# Fitting an antibody to a DUF1508 protein

How does an antibody hold a surface where charged, polar and oily side chains sit close together? Covering a hydrophobic patch can pay well, but burying a polar group costs it water that the binder has to replace. That is the problem posed by this site, mostly strands and loops, on a DUF1508 domain-containing protein from Larkinella.

The target sequence: MYFIIEEAKSPSHYQVRLMTEKHQPLMNSELLSSKDACHRCIRMVKRAAAHTDNFIRWDIDKHCFNLHYGDDSQMIGAIKYKSAADRDEAINTSRLAIIEAPVEDYTTSMRQAA

The starting antibody Fv: VH: QVQLQQSGAELSKPGASVKMSCKASGYTFTNYFIHWIKQRPGQGLEWIGYIDTGSGYTEYNQNFKDKATLTADKSSSTAYMELSSLTSEDSAVYYCAREKFNRPYWGQGTTLTVSS VL: DIQLTQSPSSLAVSAGDNVTMSCKSSQSLFDDWINLDSLAWYQQKPGQSPKLLIYWDFMRESGVPDRFTGSGSGTDFTLTISRVQVEDLAIYYCHQNLELSTFGGGTKLEIK

The predicted pose of the binder on its target:
Amino acid sequence: MYFIIEEAKSPSHYQVRLMTEKHQPLMNSELLSSKDACHRCIRMVKRAAAHTDNFIRWDIDKHCFNLHYGDDSQMIGAIKYKSAADRDEAINTSRLAIIEAPVEDYTTSMRQAA
Amino acid sequence: QVQLQQSGAELSKPGASVKMSCKASGYTFTNYFIHWIKQRPGQGLEWIGYIDTGSGYTEYNQNFKDKATLTADKSSSTAYMELSSLTSEDSAVYYCAREKFNRPYWGQGTTLTVSS
Amino acid sequence: DIQLTQSPSSLAVSAGDNVTMSCKSSQSLFDDWINLDSLAWYQQKPGQSPKLLIYWDFMRESGVPDRFTGSGSGTDFTLTISRVQVEDLAIYYCHQNLELSTFGGGTKLEIK
């Protein structure tokens, strides 16, 4: 599991994504104004992940979760799980792995250049 | 905690211009877009445009390109909308909204009345 | 421009009923960067600003009762209100910002 920092489609904005070991987007940040804001986001997310109450669950059509990490800030879950048990297992696995997750800076990525 | 405080009601004449404000507090102003929305009495919501408060970049609904001008002042954390060449069709409530990744927060609205 | 069409334009029900309203988009609202549909639902009570109910198709905003449910995908979206209460009297709007921003025409809910 690892974080990436990418330039957003909106000019002068960045986004943080948390990726699984299988290179799937697990969670996405809101739009951020700078790389420093991205690094602050990552530090706050790592602290927030230590507390299970910060994981907000959804069980409507599919099972998914978001992670609250600031006043009104959250990482938005991108994976839809087939069962609540699978989703809860993903929360537990992610909670521990997030703390040690490295950061990859993709600000010159092919996606921005296209 | 988050607050968008809009300026007070405006009474204007046809052909004039008006500039209304949206003062933000409780968050970092330059991190989020400010959208402007028009609602005529008894009618639905109409998107006017947005401003990137960090860069000053703007996008407009085609119907408002010659009507509205969006600006922002970083030092006062205030967004502005100027409406020009006013007509009775411009009589409406105008909202500002802080866009936050599909979760906007709305101001209370500014009522504009244009009467001859 | 992406156009949103809401139906019905109005409906009147009794308290305790379940209601369903529709929002149809002229283009897919799926954001493949986020892997979610970029659709929100708003409630506007008389004399008030619009209030966010649902974001990213199905996610309830904090403080919104669980009787409000968003669903759908791509171009077809539904807001369901179970056990409608008197305070649910409002106009409901769908909204997209996948590309620029547009609102649906609204569905007016009245309680008999």
């Amino acid at each position: 599991m690892y974080f990436i920092i990418e330039e957003a489609k909106s000019p002068s904005h960045y986004q943080v994504r948390l990726m699984t070991e299988k290179h799937q987007p697990l969670m996405n940040s809101e739009l951020l104004s700078s790389k420093d804001a991205c690094h602050r986001c990552i530090r706050m997310v790592k602290r927030a992940a230590a507390h299970t109450d910060n994981f907000i669950r959804w069980d409507i059509d599919k099972h998914c979760f978001n992670l609250h990490y600031g006043d009104d800030s959250q990482m938005i879950g991108a994976i839809k799980y087939k069962s609540a048990a699978d989703r809860d297992e993903a929360i537990n696995t992610s909670r521990l792995a997030i703390i040690e997750a490295p950061v990859e800076d993709y600000t010159t990525s092919m996606r921005q250049a296209a | 905690q988050v607050q968008l405080q809009q300026s007070g009601a405006e009474l204007s004449k046809p052909g004039a211009s008006v500039k209304m404000s949206c003062k933000a507090s409780g968050y970092t102003f330059t991190n989020y877009f400010i959208h402007w929305i028009k609602q005529r009495p008894g009618q639905g919501l109409e998107w006017i445009g947005y401003i990137d408060t960090g860069s000053g970049y703007t996008e407009y609904n085609q119907n408002f390109k010659d009507k509205a001008t969006l600006t922002a002042d970083k030092s006062s954390s205030t967004a502005y909308m100027e409406l020009s060449s006013l007509t009775s069709e411009d009589s409406a409530v105008y909202y500002c909204a802080r866009e936050k990744f599909n979760r906007p927060y709305w101001g209370q609205g500014t009522t504009l009345t244009v009467s001859s | 421009d992406i156009q949103l069409t809401q139906s019905p334009s109005s409906l009147a029900v009794s308290a305790g009923d379940n209601v369903t309203m529709s929002c149809k988009s002229s283009q897919s609202l799926f954001d493949d960067w986020i892997n979610l549909d970029s659709l929100a639902w708003y409630q506007q009570k008389p004399g008030q600003s619009p209030k966010l109910l649902i974001y990213w198709d199905f996610m309830r905003e904090s403080g919104v009762p669980d009787r409000f449910t968003g669903s759908g995908s791509g171009t077809d979206f539904t807001l369901t209100i179970s056990r409608v209460q008197v305070e649910d009297l409002a106009i409901y709007y769908c909204h997209q910002n996948l590309e620029l921003s547009t609102f649906g025409g609204g569905t007016k809910l009245e309680i008999k």

All structures and binding outcomes here come from computation, not experiment. Binder residues are marked HC (heavy chain) or LC (light chain), unmarked residues belong to the target, and numbering runs sequentially along each chain. Each trial edits the parent, the best design so far.

## The heavy chain near E30 and S33

What does HC Y32K do in CDR-H1? Predicted affinity is essentially unchanged. The tyrosine only grazes E30, whereas lysine forms a salt bridge with it and a hydrogen bond to S73. HC N31 loses its hydrogen bond to S33, which may offset the gain. The starting design remains the parent.

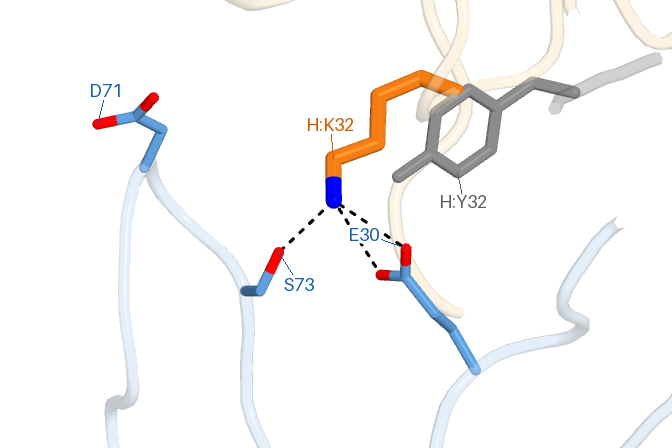
HC Y32K near target E30, D71 and S73, with the old side chain in gray, the new one in orange and target residues in blue. Each close-up shows one of several predicted models, with close polar atoms joined by dashes; the text goes by what most predictions agree on, which may be fewer bonds.

How does HC N31S fare together with HC R103K in CDR-H3? Predicted affinity holds steady, and neither edit is kept. Serine preserves the hydrogen bond to S33 and adds a backbone bond to H13. Lysine trades arginine's E30 salt bridge and D72 backbone bond for a D72 salt bridge, plausibly an even exchange within one acidic patch.

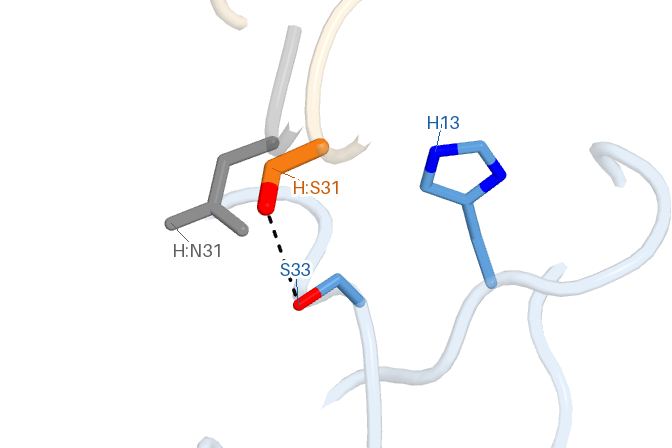
HC N31S beside target H13 and S33.

What about HC G54I in CDR-H2? Predicted affinity increases. Glycine makes no lasting contact, while isoleucine packs against the loop residues S12 and S33. The branched side chain probably fills vacant space, and the edit joins the parent.

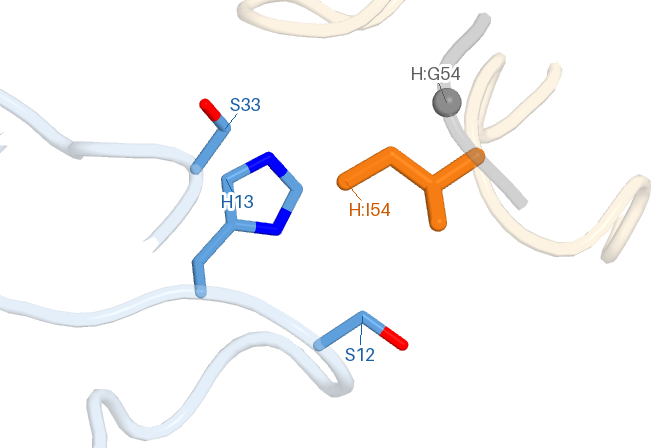
HC G54I with target S12, H13 and S33.

## CDR-L1 and the R17 strand

What follows from LC W33D, an acid in place of an aromatic ring? This edit increases predicted affinity and is carried forward. Tryptophan packs on Q15 and R17. Aspartate keeps the backbone hydrogen bond to R17, adds a salt bridge with it and lies against K9. These basic neighbors seem to suit a negative charge better than a large ring.

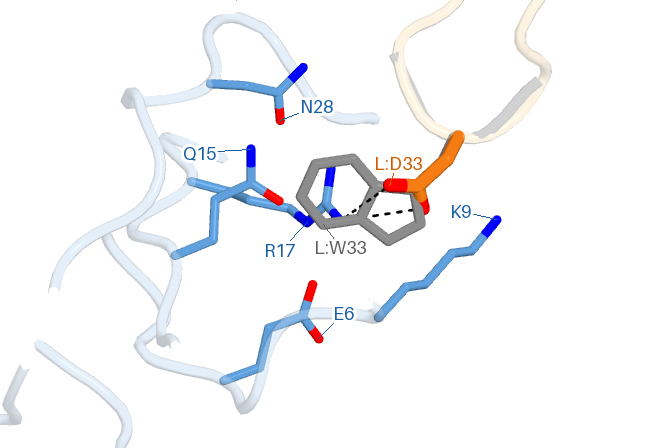
LC W33D among target E6, K9, Q15, R17 and N28.

## CDR-H3 and the neighboring heavy-chain loop

How does the interface respond to HC F101L? Predicted affinity decreases sharply, so phenylalanine stays. Its ring packs on E30 and I76, whereas leucine touches E30 and L31 and no longer reaches I76. A backbone hydrogen bond from LC G72 to K62 also disappears. The ring's shape and reach appear to matter beyond simple hydrophobicity.

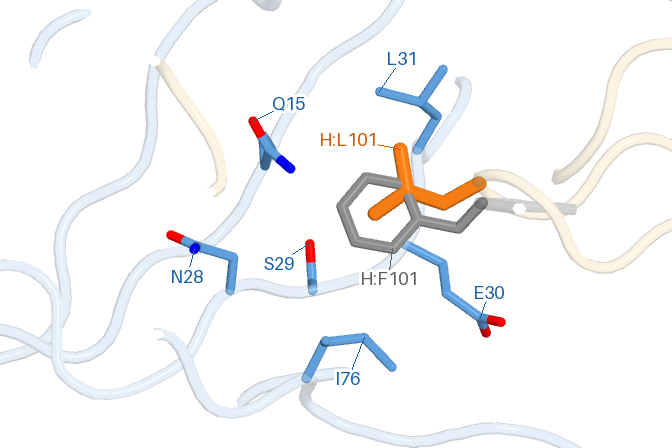
HC F101L with target N28, E30, L31 and I76.

And next door, what of HC K100S? Predicted affinity decreases, and the edit is dropped. Lysine forms salt bridges with E30 and D72 and a hydrogen bond to the D72 backbone. Serine, short and neutral, only brushes E30 and L31, probably leaving the acids less well paired.

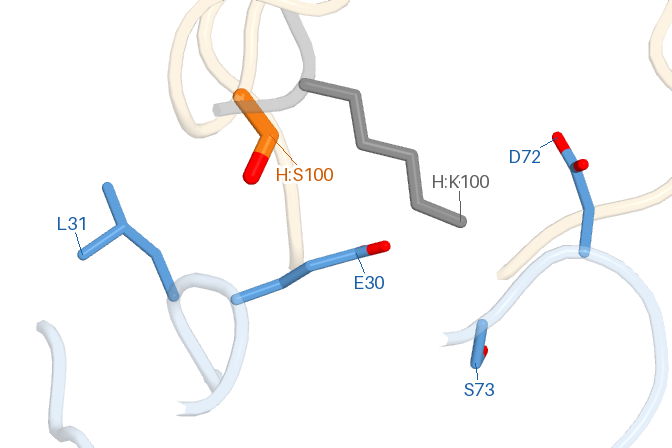
HC K100S with target E30, L31, D72 and S73.

Back in CDR-H1, what does HC T30N change? Predicted affinity stays level, and the parent stands. Threonine skims H13 and S33, while asparagine skims L31 and S73. Neither engages firmly, suggesting a peripheral position.

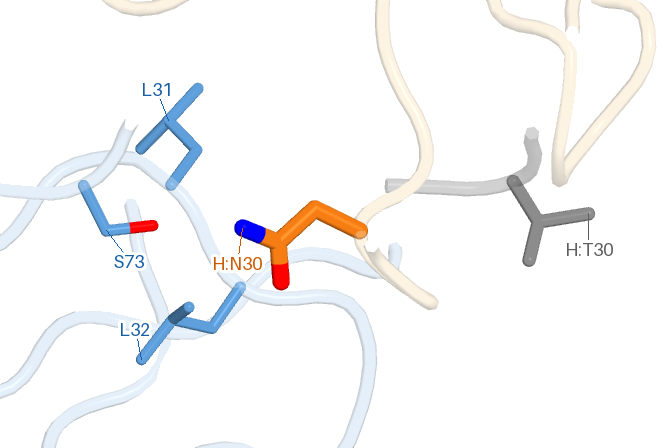
HC T30N near target L31, L32 and S73, with the old binder laid onto the new pose.

## The light chain along I76 to K80

What happens with LC N35E in CDR-L1? The result is a large decrease in predicted affinity, and asparagine is retained. It packs on A78 and hydrogen-bonds to that residue's backbone, while glutamate makes only glancing contact with P25, A78 and K80. An amide can donate a hydrogen bond and a carboxylate cannot, which may explain the loss.

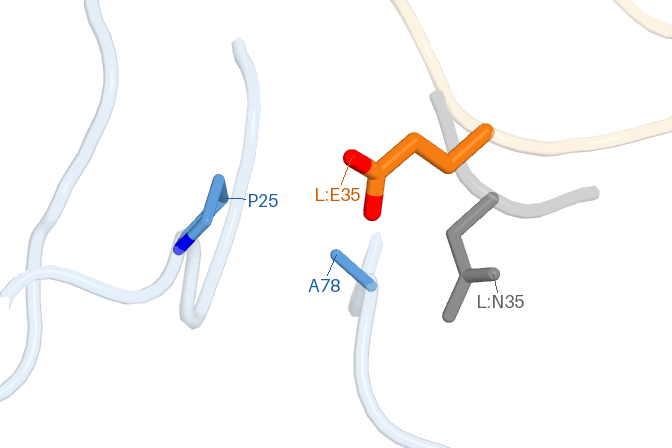
LC N35E near target P25 and A78.

How about LC L36R, one position along? Predicted affinity decreases, so the edit is set aside. Leucine lightly touches I76, G77 and K80. Arginine packs on C64 and A78 and bonds to the G77 backbone, but brings positive charge close to K80. The HC K100–D72 and LC D57–K62 salt bridges are lost, suggesting that the larger residue disturbs the wider fit.

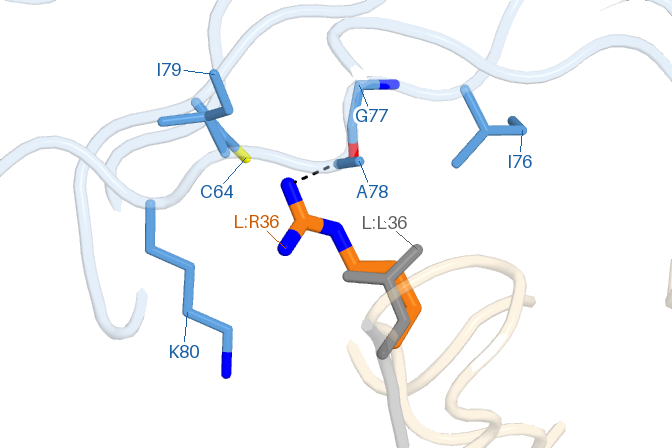
LC L36R with target C64, G77, A78 and K80.

What is the effect of LC W56I in CDR-L2? Predicted affinity decreases steeply, and tryptophan stays. Isoleucine actually packs on I76, which tryptophan hardly touches, although HC I54 loses contact with S12. These contacts do not explain so large a change; the ring may support the binder's own loops.

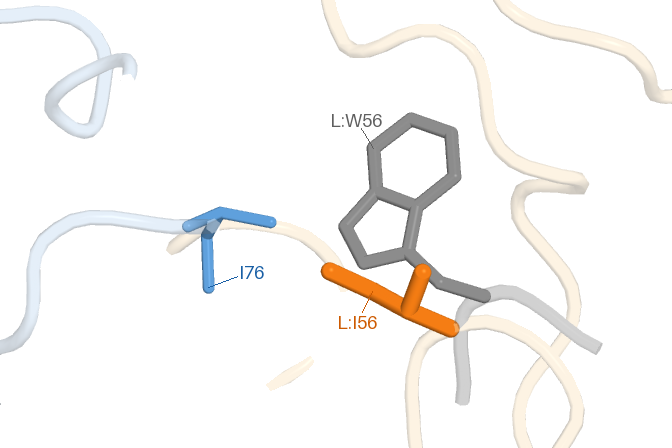
LC W56I beside target I76.

## The S12 and S33 loops

What comes of pairing HC N31D with HC I54D? Together they decrease predicted affinity greatly, and both are discarded. HC D31 keeps the hydrogen bond to S33, packs against it and adds a backbone bond to H13. HC D54 loses isoleucine's packing on S12 and S33. That loss is a plausible cause, but this trial cannot separate the edits.

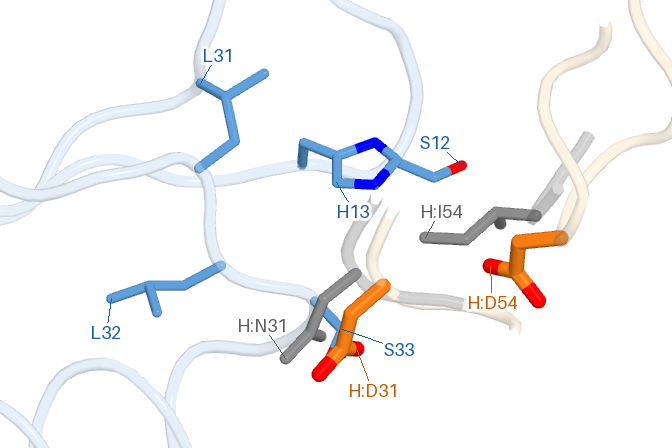
HC N31D and HC I54D with target S12, H13, L31, L32 and S33.

## The light chain around W58 and C64

What does CDR-L2 make of LC R60L? Predicted affinity barely moves, and the parent keeps arginine. Both side chains pack on W58, so this contact apparently needs no charge. Elsewhere, the HC K100–D72 salt bridge is lost with no clear net cost.

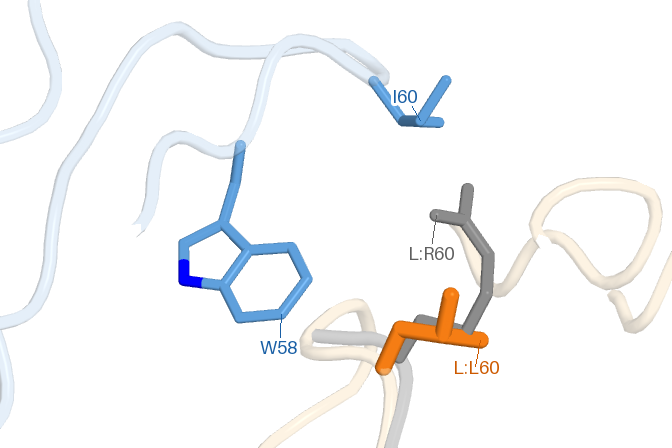
LC R60L with target W58 and I60.

And LC R60F at the same position? Here predicted affinity decreases markedly, and the edit is rejected. Arginine rests on W58, but the phenylalanine variant cannot be placed reliably, so its contacts are unknown. A rigid ring may fit poorly where arginine and leucine can adjust, though that is speculation.

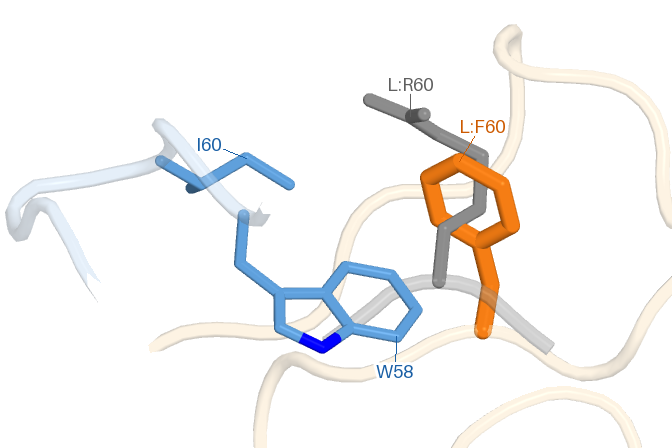
LC R60F near target W58 and I60.

Returning to CDR-L1, how does LC L36F do? There is a decrease in predicted affinity, so leucine remains. Phenylalanine replaces leucine's light touches with packing on C64, I76, G77 and K80, yet LC D57, LC F58 and LC G72 all lose contact with K62. As with arginine here, extra bulk seems to gain local contact at its neighbors' expense.

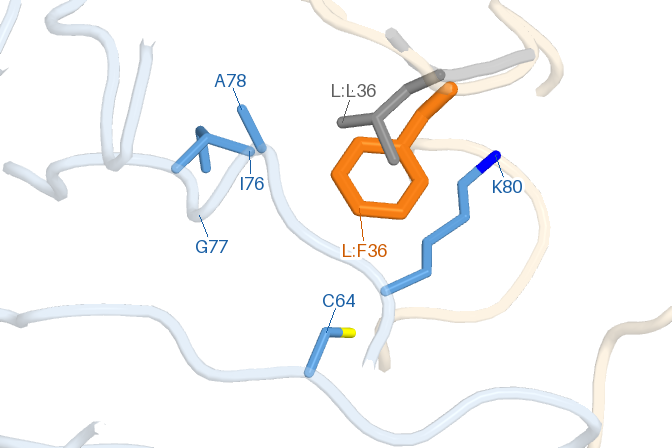
LC L36F with target C64, I76, G77, A78 and K80.

What does LC F58I bring to CDR-L2? It brings a large decrease in predicted affinity and is not kept. Phenylalanine packs across W58, K62 and C64, while isoleucine merely grazes I60. The shorter, branched side chain probably cannot cover the same surface.

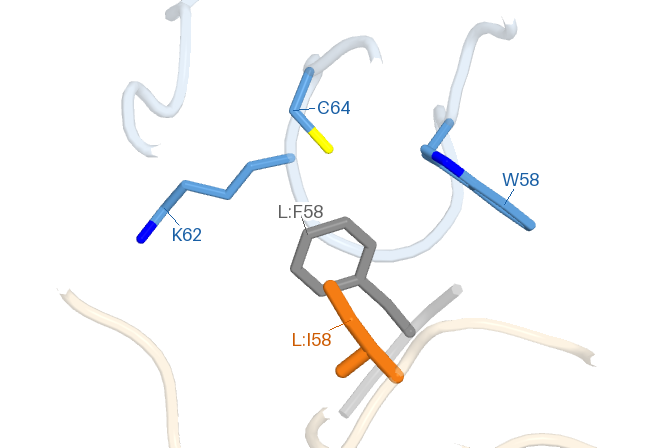
LC F58I with target W58, K62 and C64.

## CDR-H1 and CDR-L1 along Q15, N28 and E30

What happens when HC Y32N is combined with LC I34Y? Predicted affinity increases, and both edits enter the parent. HC Y32, which in this parent packs on and hydrogen-bonds to E30, gives way to an asparagine with no stable contact, and HC I54 slips off S12. LC Y34 keeps isoleucine's packing on N28 and adds packing and a hydrogen bond with Q15. A hydroxyl-bearing ring plausibly suits these amides, but neither edit is tested alone.

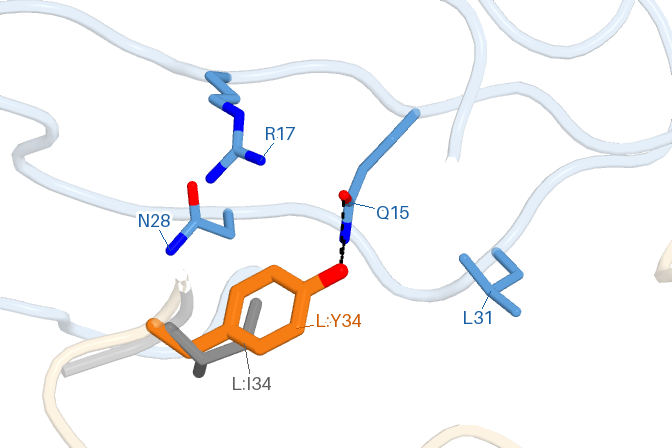
LC I34Y with target Q15, R17, N28 and L31.

## What the target wants

The best design carries HC Y32N, HC G54I, LC W33D and LC I34Y. Its predicted affinity is far higher than the starting design's, and its interface is modelled with confidence.

Its sequence: VH: QVQLQQSGAELSKPGASVKMSCKASGYTFTNNFIHWIKQRPGQGLEWIGYIDTISGYTEYNQNFKDKATLTADKSSSTAYMELSSLTSEDSAVYYCAREKFNRPYWGQGTTLTVSS VL: DIQLTQSPSSLAVSAGDNVTMSCKSSQSLFDDDYNLDSLAWYQQKPGQSPKLLIYWDFMRESGVPDRFTGSGSGTDFTLTISRVQVEDLAIYYCHQNLELSTFGGGTKLEIK

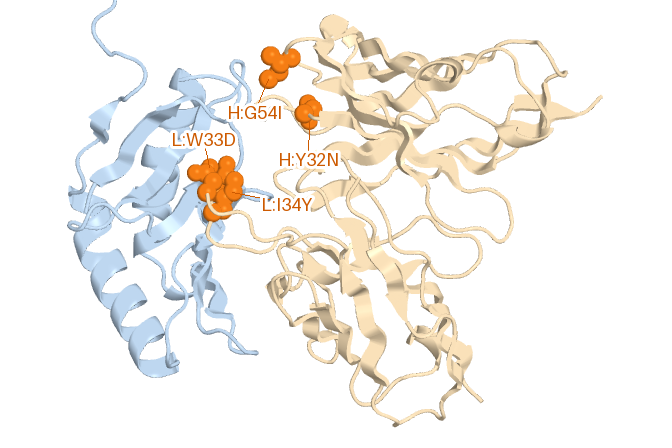
The whole final complex, with the target in pale blue, the binder in pale orange and side chains that differ from the start as orange spheres.

The predictions favor complementary charges: HC K100, alongside HC R98 and HC R103, facing the E30/D72 patch, and LC D33 facing R17. They favor aromatic rings at HC F101 over E30 and I76, at LC F58 against W58 and C64, and at LC W56, despite its scant target contact. Isoleucine suits HC 54 beside S33, and the amide of LC N35 suits the A78 backbone. Tyrosine at LC 34 looks well matched to Q15 and N28, though its evidence comes from a paired edit.

The predictions argue against swapping the rings at HC 101, LC 56 or LC 58 for the aliphatic residues tried, shortening HC K100 to serine, enlarging LC L36, placing glutamate at LC 35 or phenylalanine at LC 60, and putting acids at HC 31 and HC 54 together. Throughout, they favor new contacts that leave the rest of the interface largely in place.